# An antibody Fv against a Brassicaceae SUEL-type lectin domain

A helical methionine sits at the centre of this site on a SUEL-type lectin domain-containing protein from Brassicaceae, within reach of both chains of the starting antibody Fv. All structures and binding outcomes here are predictions, with no measured affinities behind them.

Target: MTRISCDKPKYVITKITFAEYGNPTGTCGDFRHGNCSAPATLRLVKKNCLGKPKCVLLVTDEMFGPSHCKGAPMLAVQATCTIA

Starting design: VH: EVQLVQSGAEVKKPGESLRISCKGSGYIFTQAIISWVRQMPGKGLEWMGRIDPADSETNYSPSFQGHVTLSADKSISTAYLQWSSLKASDTAIYYCARSLFTLPGTFQSWGQGTLVTVSS VL: DIQMTQSPSSLSASVGDRVTITCRASQSIDDDLNWYQQKPGKAPKLLIYAADILKSGVPSRFSGRLSGTDFTLTISSLQPEDFATYYCQQAYSTPYTFGQGTKVEIK

Predicted starting complex, target first:
């Protein structure tokens, strides 16, 4: 389970600038895609999070679809918050 | 392994009450939504309603509002579908189905079905 | 209520054929469309959700596509185990509604 939230009152998530359920690398602000991923991840993160002050994501194949990774897949998400 | 196991087949008369059950395992019960789906003999699928076991919040299809009651007992990971007074037209197979709370209308896992026969 | 209209109601095809089933929503449902397979005497099985996402473990010969309010399920090379009834279902708003089903029979 991953939580994304805006840290200021009245701010909402207005853009998802990176999303991968797979084997992403890097840290916030400098994420990079790996070599395996669930292709619908960005769309599903947007569907659950855009327009909201916070959202919760289940980090599972059941949520995002198969990643086709050899190891356990991970979720990396980067978002932008602005005043609603 | 996610499993939904439903109670056994029922043969009832019109006017009788009935409660059928759906026991979940292999997942966190309160992270999921349980829907009930009717399939009348030889017919398609009809969504009846759902319950969120975390807070017992329900949402009923207008076609079933007032005719059935959905409930859950999270201490035993079980959801229930209940009629206070069965009709012959309630003869059908009833499925429970599990959705993620993040995808509440997507039925990921299904019980095996419970056949309810209501006849004079 | 959102009405889902499936076509055809039934079809017969040979093993190896490409099969396409269509489903039309009575209003916009974004990509909130699921496909299920049901074999006789069995519960439905989720194949595809969000219009085109294959559920884990579903064979890659199944695919989904959308254009506006028109949705398709395609089986690229029909197998003997694929004879079943297929249902679309909108997940956009309650009450969730299903298409009437498409029975696929193997010649």
């Amino acid at each position: 389970m991953t939580r994304i939230s805006c840290d200021k009152p009245k701010y909402v998530i207005t853009k998802i600038t990176f999303a991968e359920y797979g084997n992403p690398t890097g840290t916030c602000g400098d994420f990079r895609h790996g070599n395996c991923s669930a292709p619908a991840t960005l769309r599903l993160v947007k569907k659950n999070c855009l327009g909201k002050p916070k959202c919760v994501l289940l980090v599972t194949d059941e949520m995002f679809g198969p990643s086709h990774c050899k190891g356990a897949p991970m979720l990396a998400v980067q978002a932008t918050c602005t005043i609603a | 392994e996610v499993q939904l196991v439903q109670s056994g087949a029922e043969v009832k008369k019109p006017g009788e009450s009935l409660r059928i059950s759906c026991k979940g395992s292999g997942y966190i019960f309160t992270q999921a939504i349980i829907s009930w789906v009717r399939q009348m003999p030889g017919k398609g699928l009809e969504w009846m309603g759902r319950i969120d076991p975390a807070d017992s919040e329900t949402n009923y299809s207008p076609s079933f509002q007032g005719h059935v009651t959905l409930s859950a007992d999270k201490s035993i990971s079980t959801a229930y579908l209940q009629w206070s007074s069965l009709k012959a037209s309630d003869t059908a197979i009833y499925y429970c189905a599990r959705s993620l709370f993040t995808l509440p209308g997507t039925f990921q896992s299904w019980g095996q079905g419970t056949l309810v026969t209501v006849s004079s | 209520d959102i009405q889902m209209t499936q076509s055809p109601s039934s079809l017969s095809a040979s093993v190896g054929d490409r099969v396409t089933i269509t489903c039309r929503a009575s209003q916009s449902i974004d990509d909130d469309l699921n496909w299920y397979q049901q074999k006789p005497g069995k519960a439905p099985k989720l194949l595809i959700y969000a219009a085109d996402i294959l559920k884990s473990g579903v064979p890659s010969r199944f695919s989904g596509r959308l254009s506006g309010t028109d949705f398709t399920l395609t089986i690229s090379s029909l197998q003997p185990e694929d004879f079943a009834t297929y249902y679309c279902q909108q997940a956009y708003s309650t009450p969730y509604t299903f298409g009437q089903g498409t029975k696929v029979e193997i010649k």

Numbering is sequential along each chain, not by an antibody scheme. The methionine is target M63. Heavy L100, F101, T102 and L103, in CDR-H3, cover the patch it forms with target V56 and L58, while heavy R98 and Q108 hold target E62. Light D31, D32 and D52 face target R43 and K47. Each candidate is built on and compared with the reference, the best design so far.

## CDR-H3 and CDR-L2

If heavy L100→Y / light I53→F is tested, it should come out far behind the reference. The leucine lies against target L58, E62 and M63, and the isoleucine against target A40, R43 and L44. With rings at both positions, no reliable pose emerges. Crowding is plausible, but neither change can be singled out.

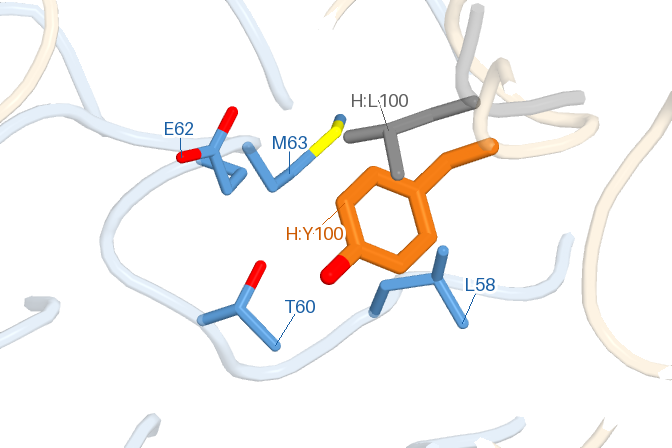
Heavy L100→Y beside target L58, T60, E62 and M63, with the old side chain gray, the new one orange and target residues blue. Here and below, any dashes link polar atoms that lie close in one sampled model; the text goes by what most predictions agree on, which may be fewer bonds.

The binder with heavy T102→A / light S56→R is predicted to underperform the reference. Alanine keeps target M63 but gives up L58, and neighbouring heavy F101 loses target V56 and L58. The arginine, in CDR-L2, forms a salt bridge with target D61, which apparently cannot make up for the thinner hydrophobic cover.

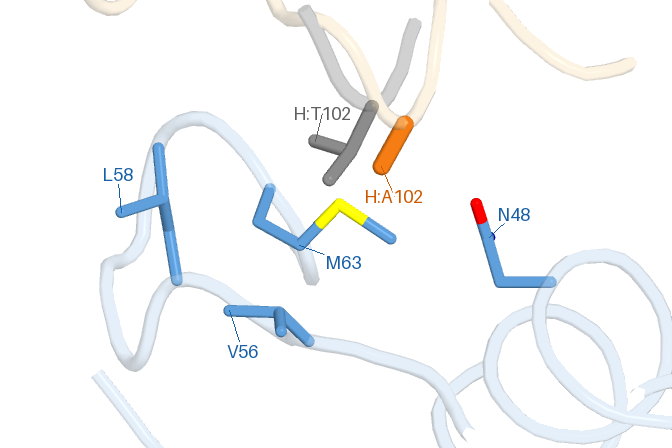
Heavy T102→A with target N48, V56, L58 and M63.

After heavy F101→V / Q108→R, the binder is expected to bind more loosely. Arginine keeps the glutamine's hydrogen bond to the backbone of target E62 and adds a salt bridge. Valine, however, falls short of target V56 and L58, while heavy T102 slips from target L58 and heavy L103 from M63. The ring may help seat the whole loop.

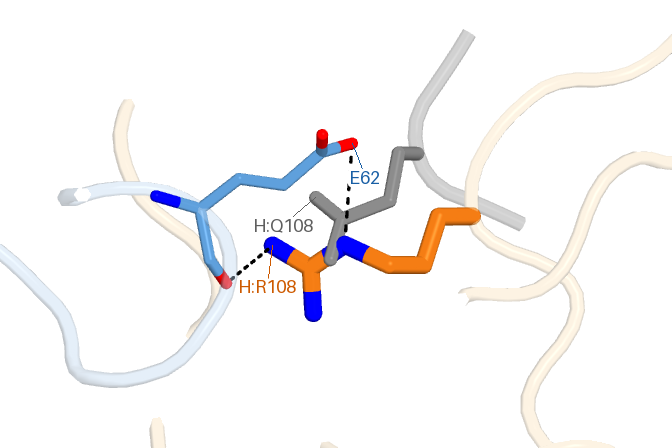
Heavy Q108→R next to target E62.

## The light chain and the target's helices

Predicted binding after light D31→E / Y49→F is better than that of the reference. Framework Y49 gives up its hydrogen bonds to the backbone of target E62, M63 and G65, and the phenylalanine rests on M63, a natural partner for a nonpolar ring. In CDR-L1, E31 only grazes target R43 where the aspartate bridged R43 and K47, but light D30 now pairs with K47. Either change could be responsible, and both are carried forward in the new reference.

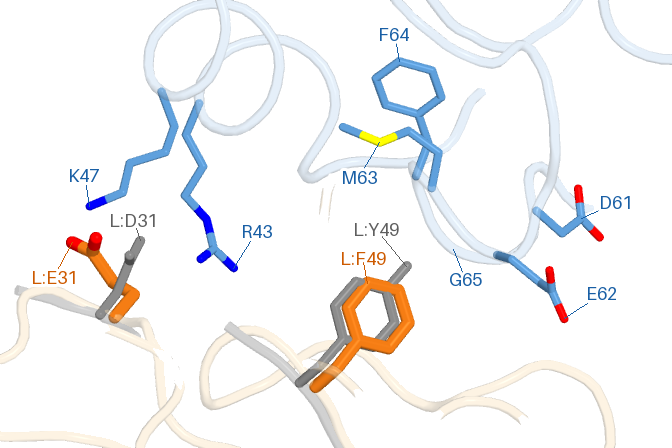
Light Y49→F and D31→E with target R43, K47 and D61 through G65.

Per the model, light A50→S / D52→Q probably lowers affinity sharply. In the reference, both positions engage target R43, the alanine through a backbone hydrogen bond and the aspartate through a salt bridge. Glutamine removes that charge pairing, but the candidate cannot be placed with confidence, so the cause stays uncertain.

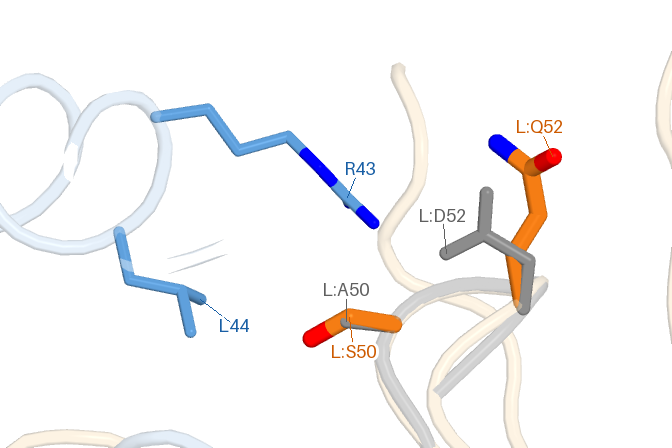
Light A50→S / D52→Q laid onto the reference pose, near target R43 and L44.

## The hydrophobic patch and its charged neighbours

If heavy L100→Y / T102→A is tested, it should fall well behind the reference. Tyrosine keeps target L58 and E62, even adding a hydrogen bond to E62, but loses M63. Alanine again lets go of target L58. A polar contact seems a poor exchange for close nonpolar packing here.

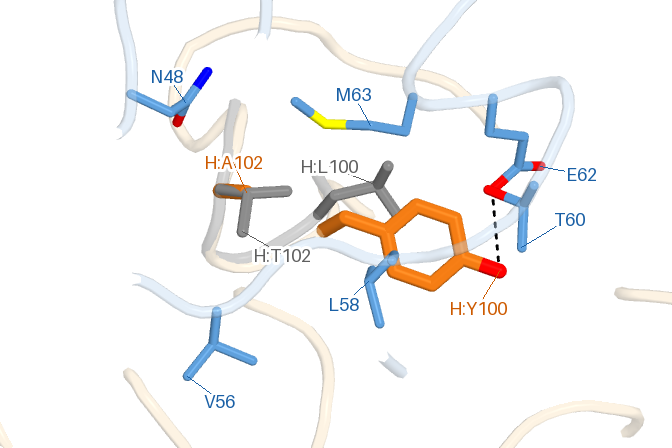
Heavy L100→Y / T102→A with target N48, V56, L58, T60, E62 and M63.

The binder with heavy F101→M / light S56→R is expected to underperform the reference. In this reference the phenylalanine spans target M1, V56 and L58, whereas methionine just brushes L58. Heavy Q31 also loses target M1. Arginine replaces the serine's hydrogen bond to target D61 with a salt bridge, which again accompanies a net loss.

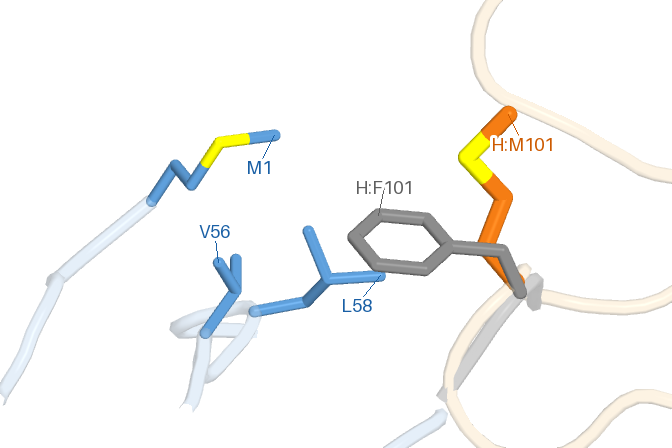
Heavy F101→M beside target M1, V56 and L58.

After light A50→W / D52→Q, the modelled binder likely binds more loosely. Tryptophan spreads over target R43, L44 and K47, but glutamine cannot keep the salt bridge to R43. Light E31 picks up that arginine while light D30 releases target K47. The loss could come from the missing charge, the size of the ring, or both.

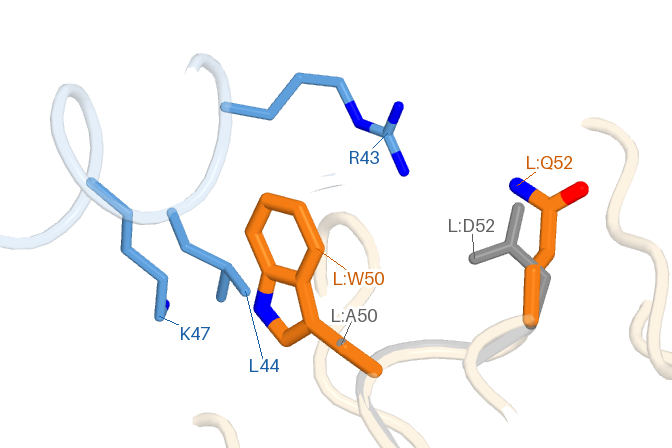
Light A50→W / D52→Q with target R43, L44 and K47.

Predicted binding after heavy Q108→R / light A50→D is much worse than that of the reference. Both add salt bridges, the arginine to target E62 and the aspartate to target R43 and K47. Light E31 takes over target K47 from light D30, and light F49 leaves target M63. The contacts do not readily explain so large a drop, though burying a charge against target L44 may be costly.

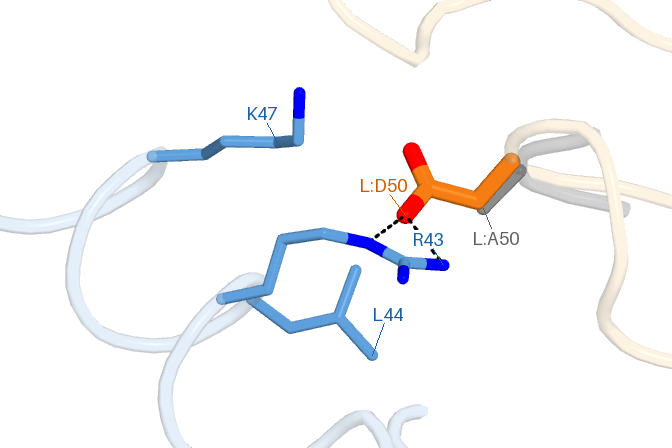
Light A50→D near target R43, L44 and K47.

## The heavy chain around target M1 and M63

Per the model, heavy Q31→N / F101→L probably cuts affinity greatly. Q31, in CDR-H1, touches target M1, as does F101 along with V56 and L58. Both replacements are shorter and may not reach, but without a trustworthy pose this is conjecture.

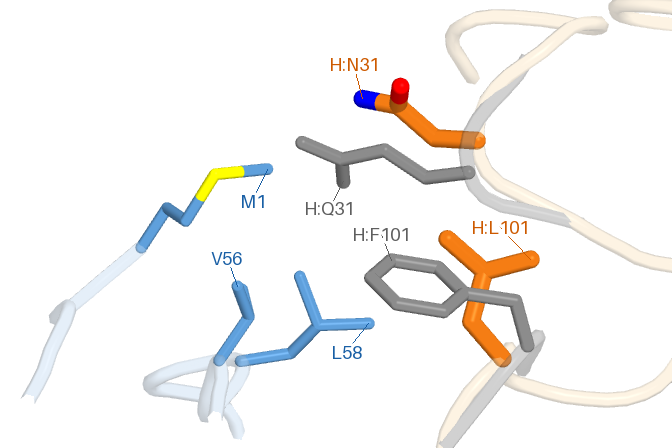
Heavy F101→L / Q31→N laid onto the reference pose, with target M1, V56 and L58.

If heavy L103→Q / S109→A is tested, it should trail the reference. Glutamine trades the leucine's packing against target M63 for a hydrogen bond to its backbone, and alanine drops a marginal contact with target E62. The lost nonpolar contact looks the likelier cause.

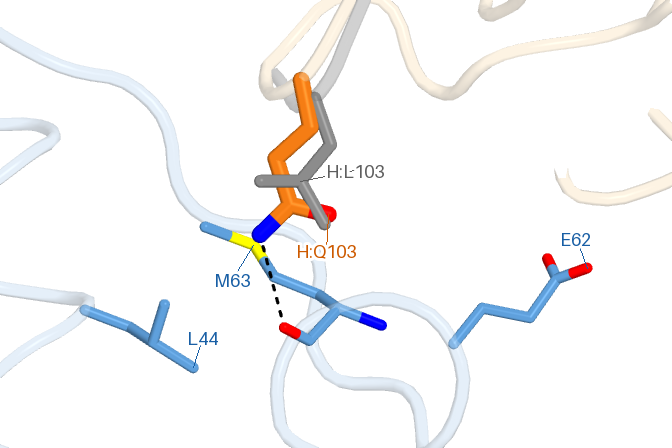
Heavy L103→Q with target L44, E62 and M63.

## Around target D61, E62 and M63

The binder with light I53→Y / S56→E is predicted to underperform the reference by a wide margin. The isoleucine sits against target A40 and L44, and the serine hydrogen-bonds to target D61. No dependable pose results. The ring may be too large, and glutamate would bring a like charge close to D61.

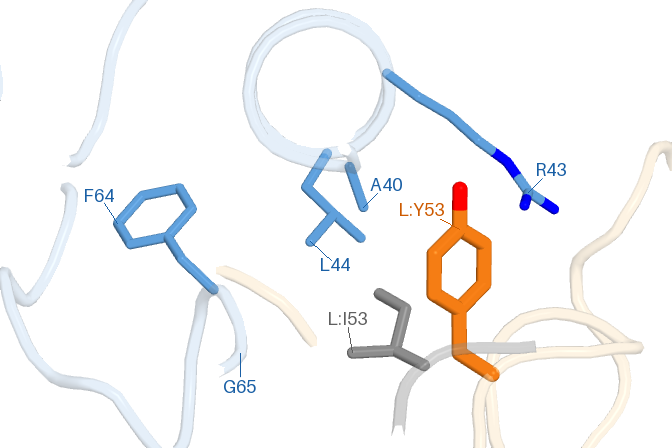
Light I53→Y among target A40, R43, L44, F64 and G65.

After heavy L100→V / L103→I, the binder is expected to bind more loosely. Valine retains target L58 and E62 but not M63, and isoleucine only skims E62 and M63. Light F49 gains target G65, while heavy Q31 loses target M1. Both replacements are hydrophobic but branch near the backbone, which suggests that reaching M63 takes leucine's shape.

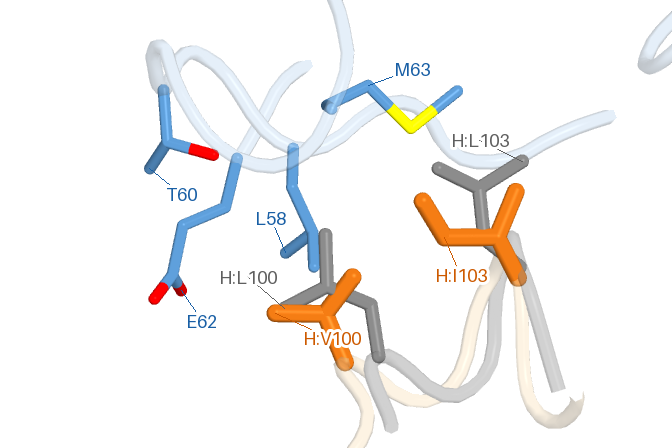
Heavy L100→V / L103→I with target L58, T60, E62 and M63.

Computed binding after heavy R98→F / light S56→Y is far worse than that of the reference. Phenylalanine abandons the salt bridge to target E62 and finds no lasting contact. Tyrosine loses the hydrogen bond to target D61 and merely grazes D61 and P66. Both acids lose a polar partner, which probably accounts for the drop.

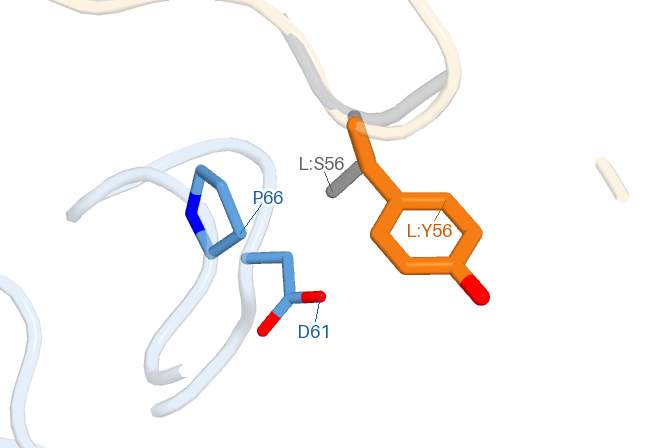
Light S56→Y beside target D61 and P66.

Per the model, heavy F101→M / light E31→Q probably lowers affinity. Glutamine improves on the glutamate's faint contact with target R43, lying against it and forming a hydrogen bond. Methionine, however, holds none of target M1, V56 or L58. Its poor showing with different partners points to the missing ring.

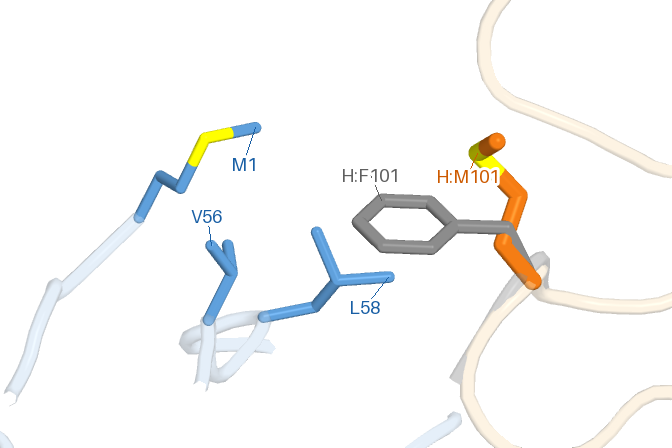
Heavy F101→M with target M1, V56 and L58.

## The R43–K47 helix and the periphery

If light A50→F / I53→V is tested, it should come out ahead of the reference. Where alanine offered a backbone hydrogen bond to target R43, phenylalanine covers L44 and the long side chains of R43 and K47. Valine withdraws from target L44 and lightly touches A40, R43, F64 and G65, perhaps making room for the ring. Unlike the tryptophan candidate, this one also keeps light D52. The two changes are not separated, and both enter the reference.

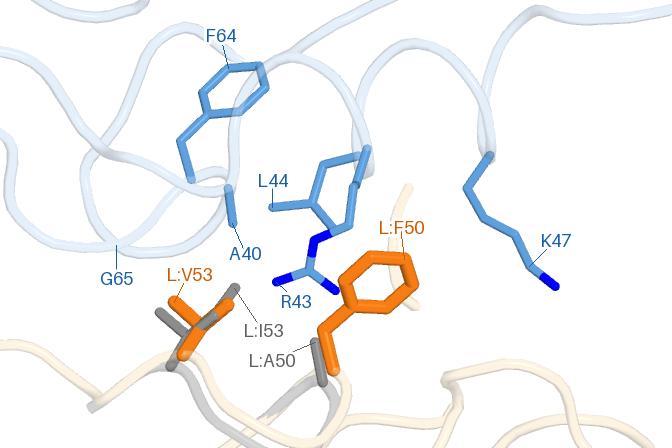
Light I53→V and A50→F with target A40, R43, L44, K47, F64 and G65.

The binder with heavy D52→I / light Y92→D is predicted to outbind the reference. Heavy position 52, in CDR-H2, has no stable target contact before or after, and light position 92, in CDR-L3, stays at the fringe of target K47. Elsewhere, light K55 gains a salt bridge to target E62. An acid near K47 may help at a distance, but the direct contacts do not explain the gain. Both changes are kept.

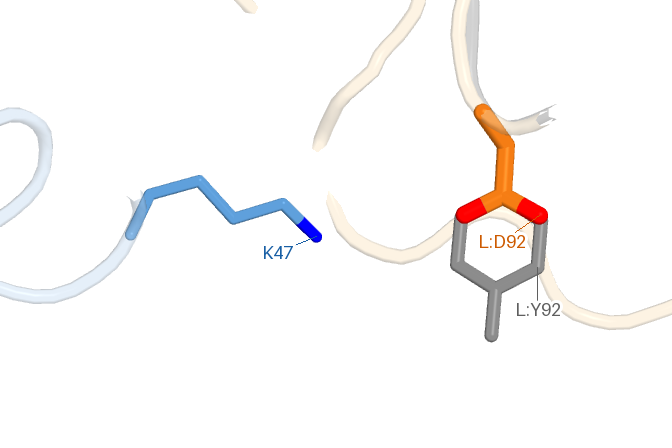
Light Y92→D near target K47.

## The whole interface

This last candidate is the best overall, with a confidently modelled interface and predicted binding far better than the start. It carries heavy D52→I and light D31→E / Y49→F / A50→F / I53→V / Y92→D.

Final design: VH: EVQLVQSGAEVKKPGESLRISCKGSGYIFTQAIISWVRQMPGKGLEWMGRIIPADSETNYSPSFQGHVTLSADKSISTAYLQWSSLKASDTAIYYCARSLFTLPGTFQSWGQGTLVTVSS VL: DIQMTQSPSSLSASVGDRVTITCRASQSIDEDLNWYQQKPGKAPKLLIFFADVLKSGVPSRFSGRLSGTDFTLTISSLQPEDFATYYCQQADSTPYTFGQGTKVEIK

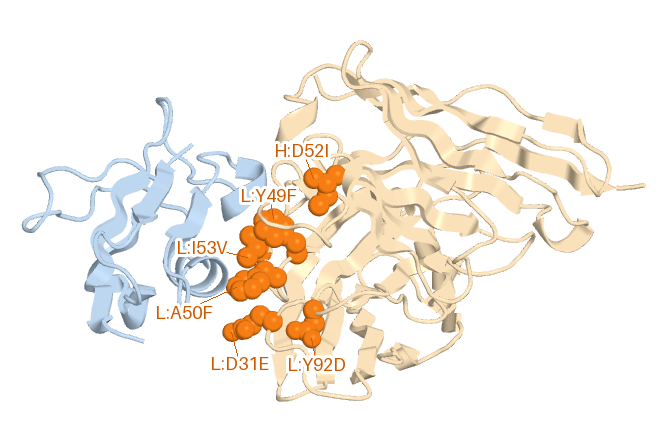
The final complex, with the target pale blue, the binder pale orange and side chains that differ from the start as orange spheres.

The predictions favor close nonpolar cover of target M63, L58, V56 and M1. That means leucines at heavy 100 and 103, phenylalanine at heavy 101, threonine at heavy 102 and phenylalanine at light 49. On the helix bearing target R43, L44 and K47, they favor phenylalanine at light 50 together with a small valine at light 53.

Around this core, the preferred design pairs light D52 with target R43, light D30 and D32 with target K47, and heavy R98 and light K55 with target E62. Heavy Q108 holds the E62 backbone, and light 56 stays serine.

Because every change comes with a partner, the cautions are inferences. The predictions argue against altering the hydrophobic tip of CDR-H3, placing a ring at light 53, or removing the charge at heavy 98 or light 52. They also discourage adding salt bridges or hydrogen bonds at the expense of packing against target M63 and L58.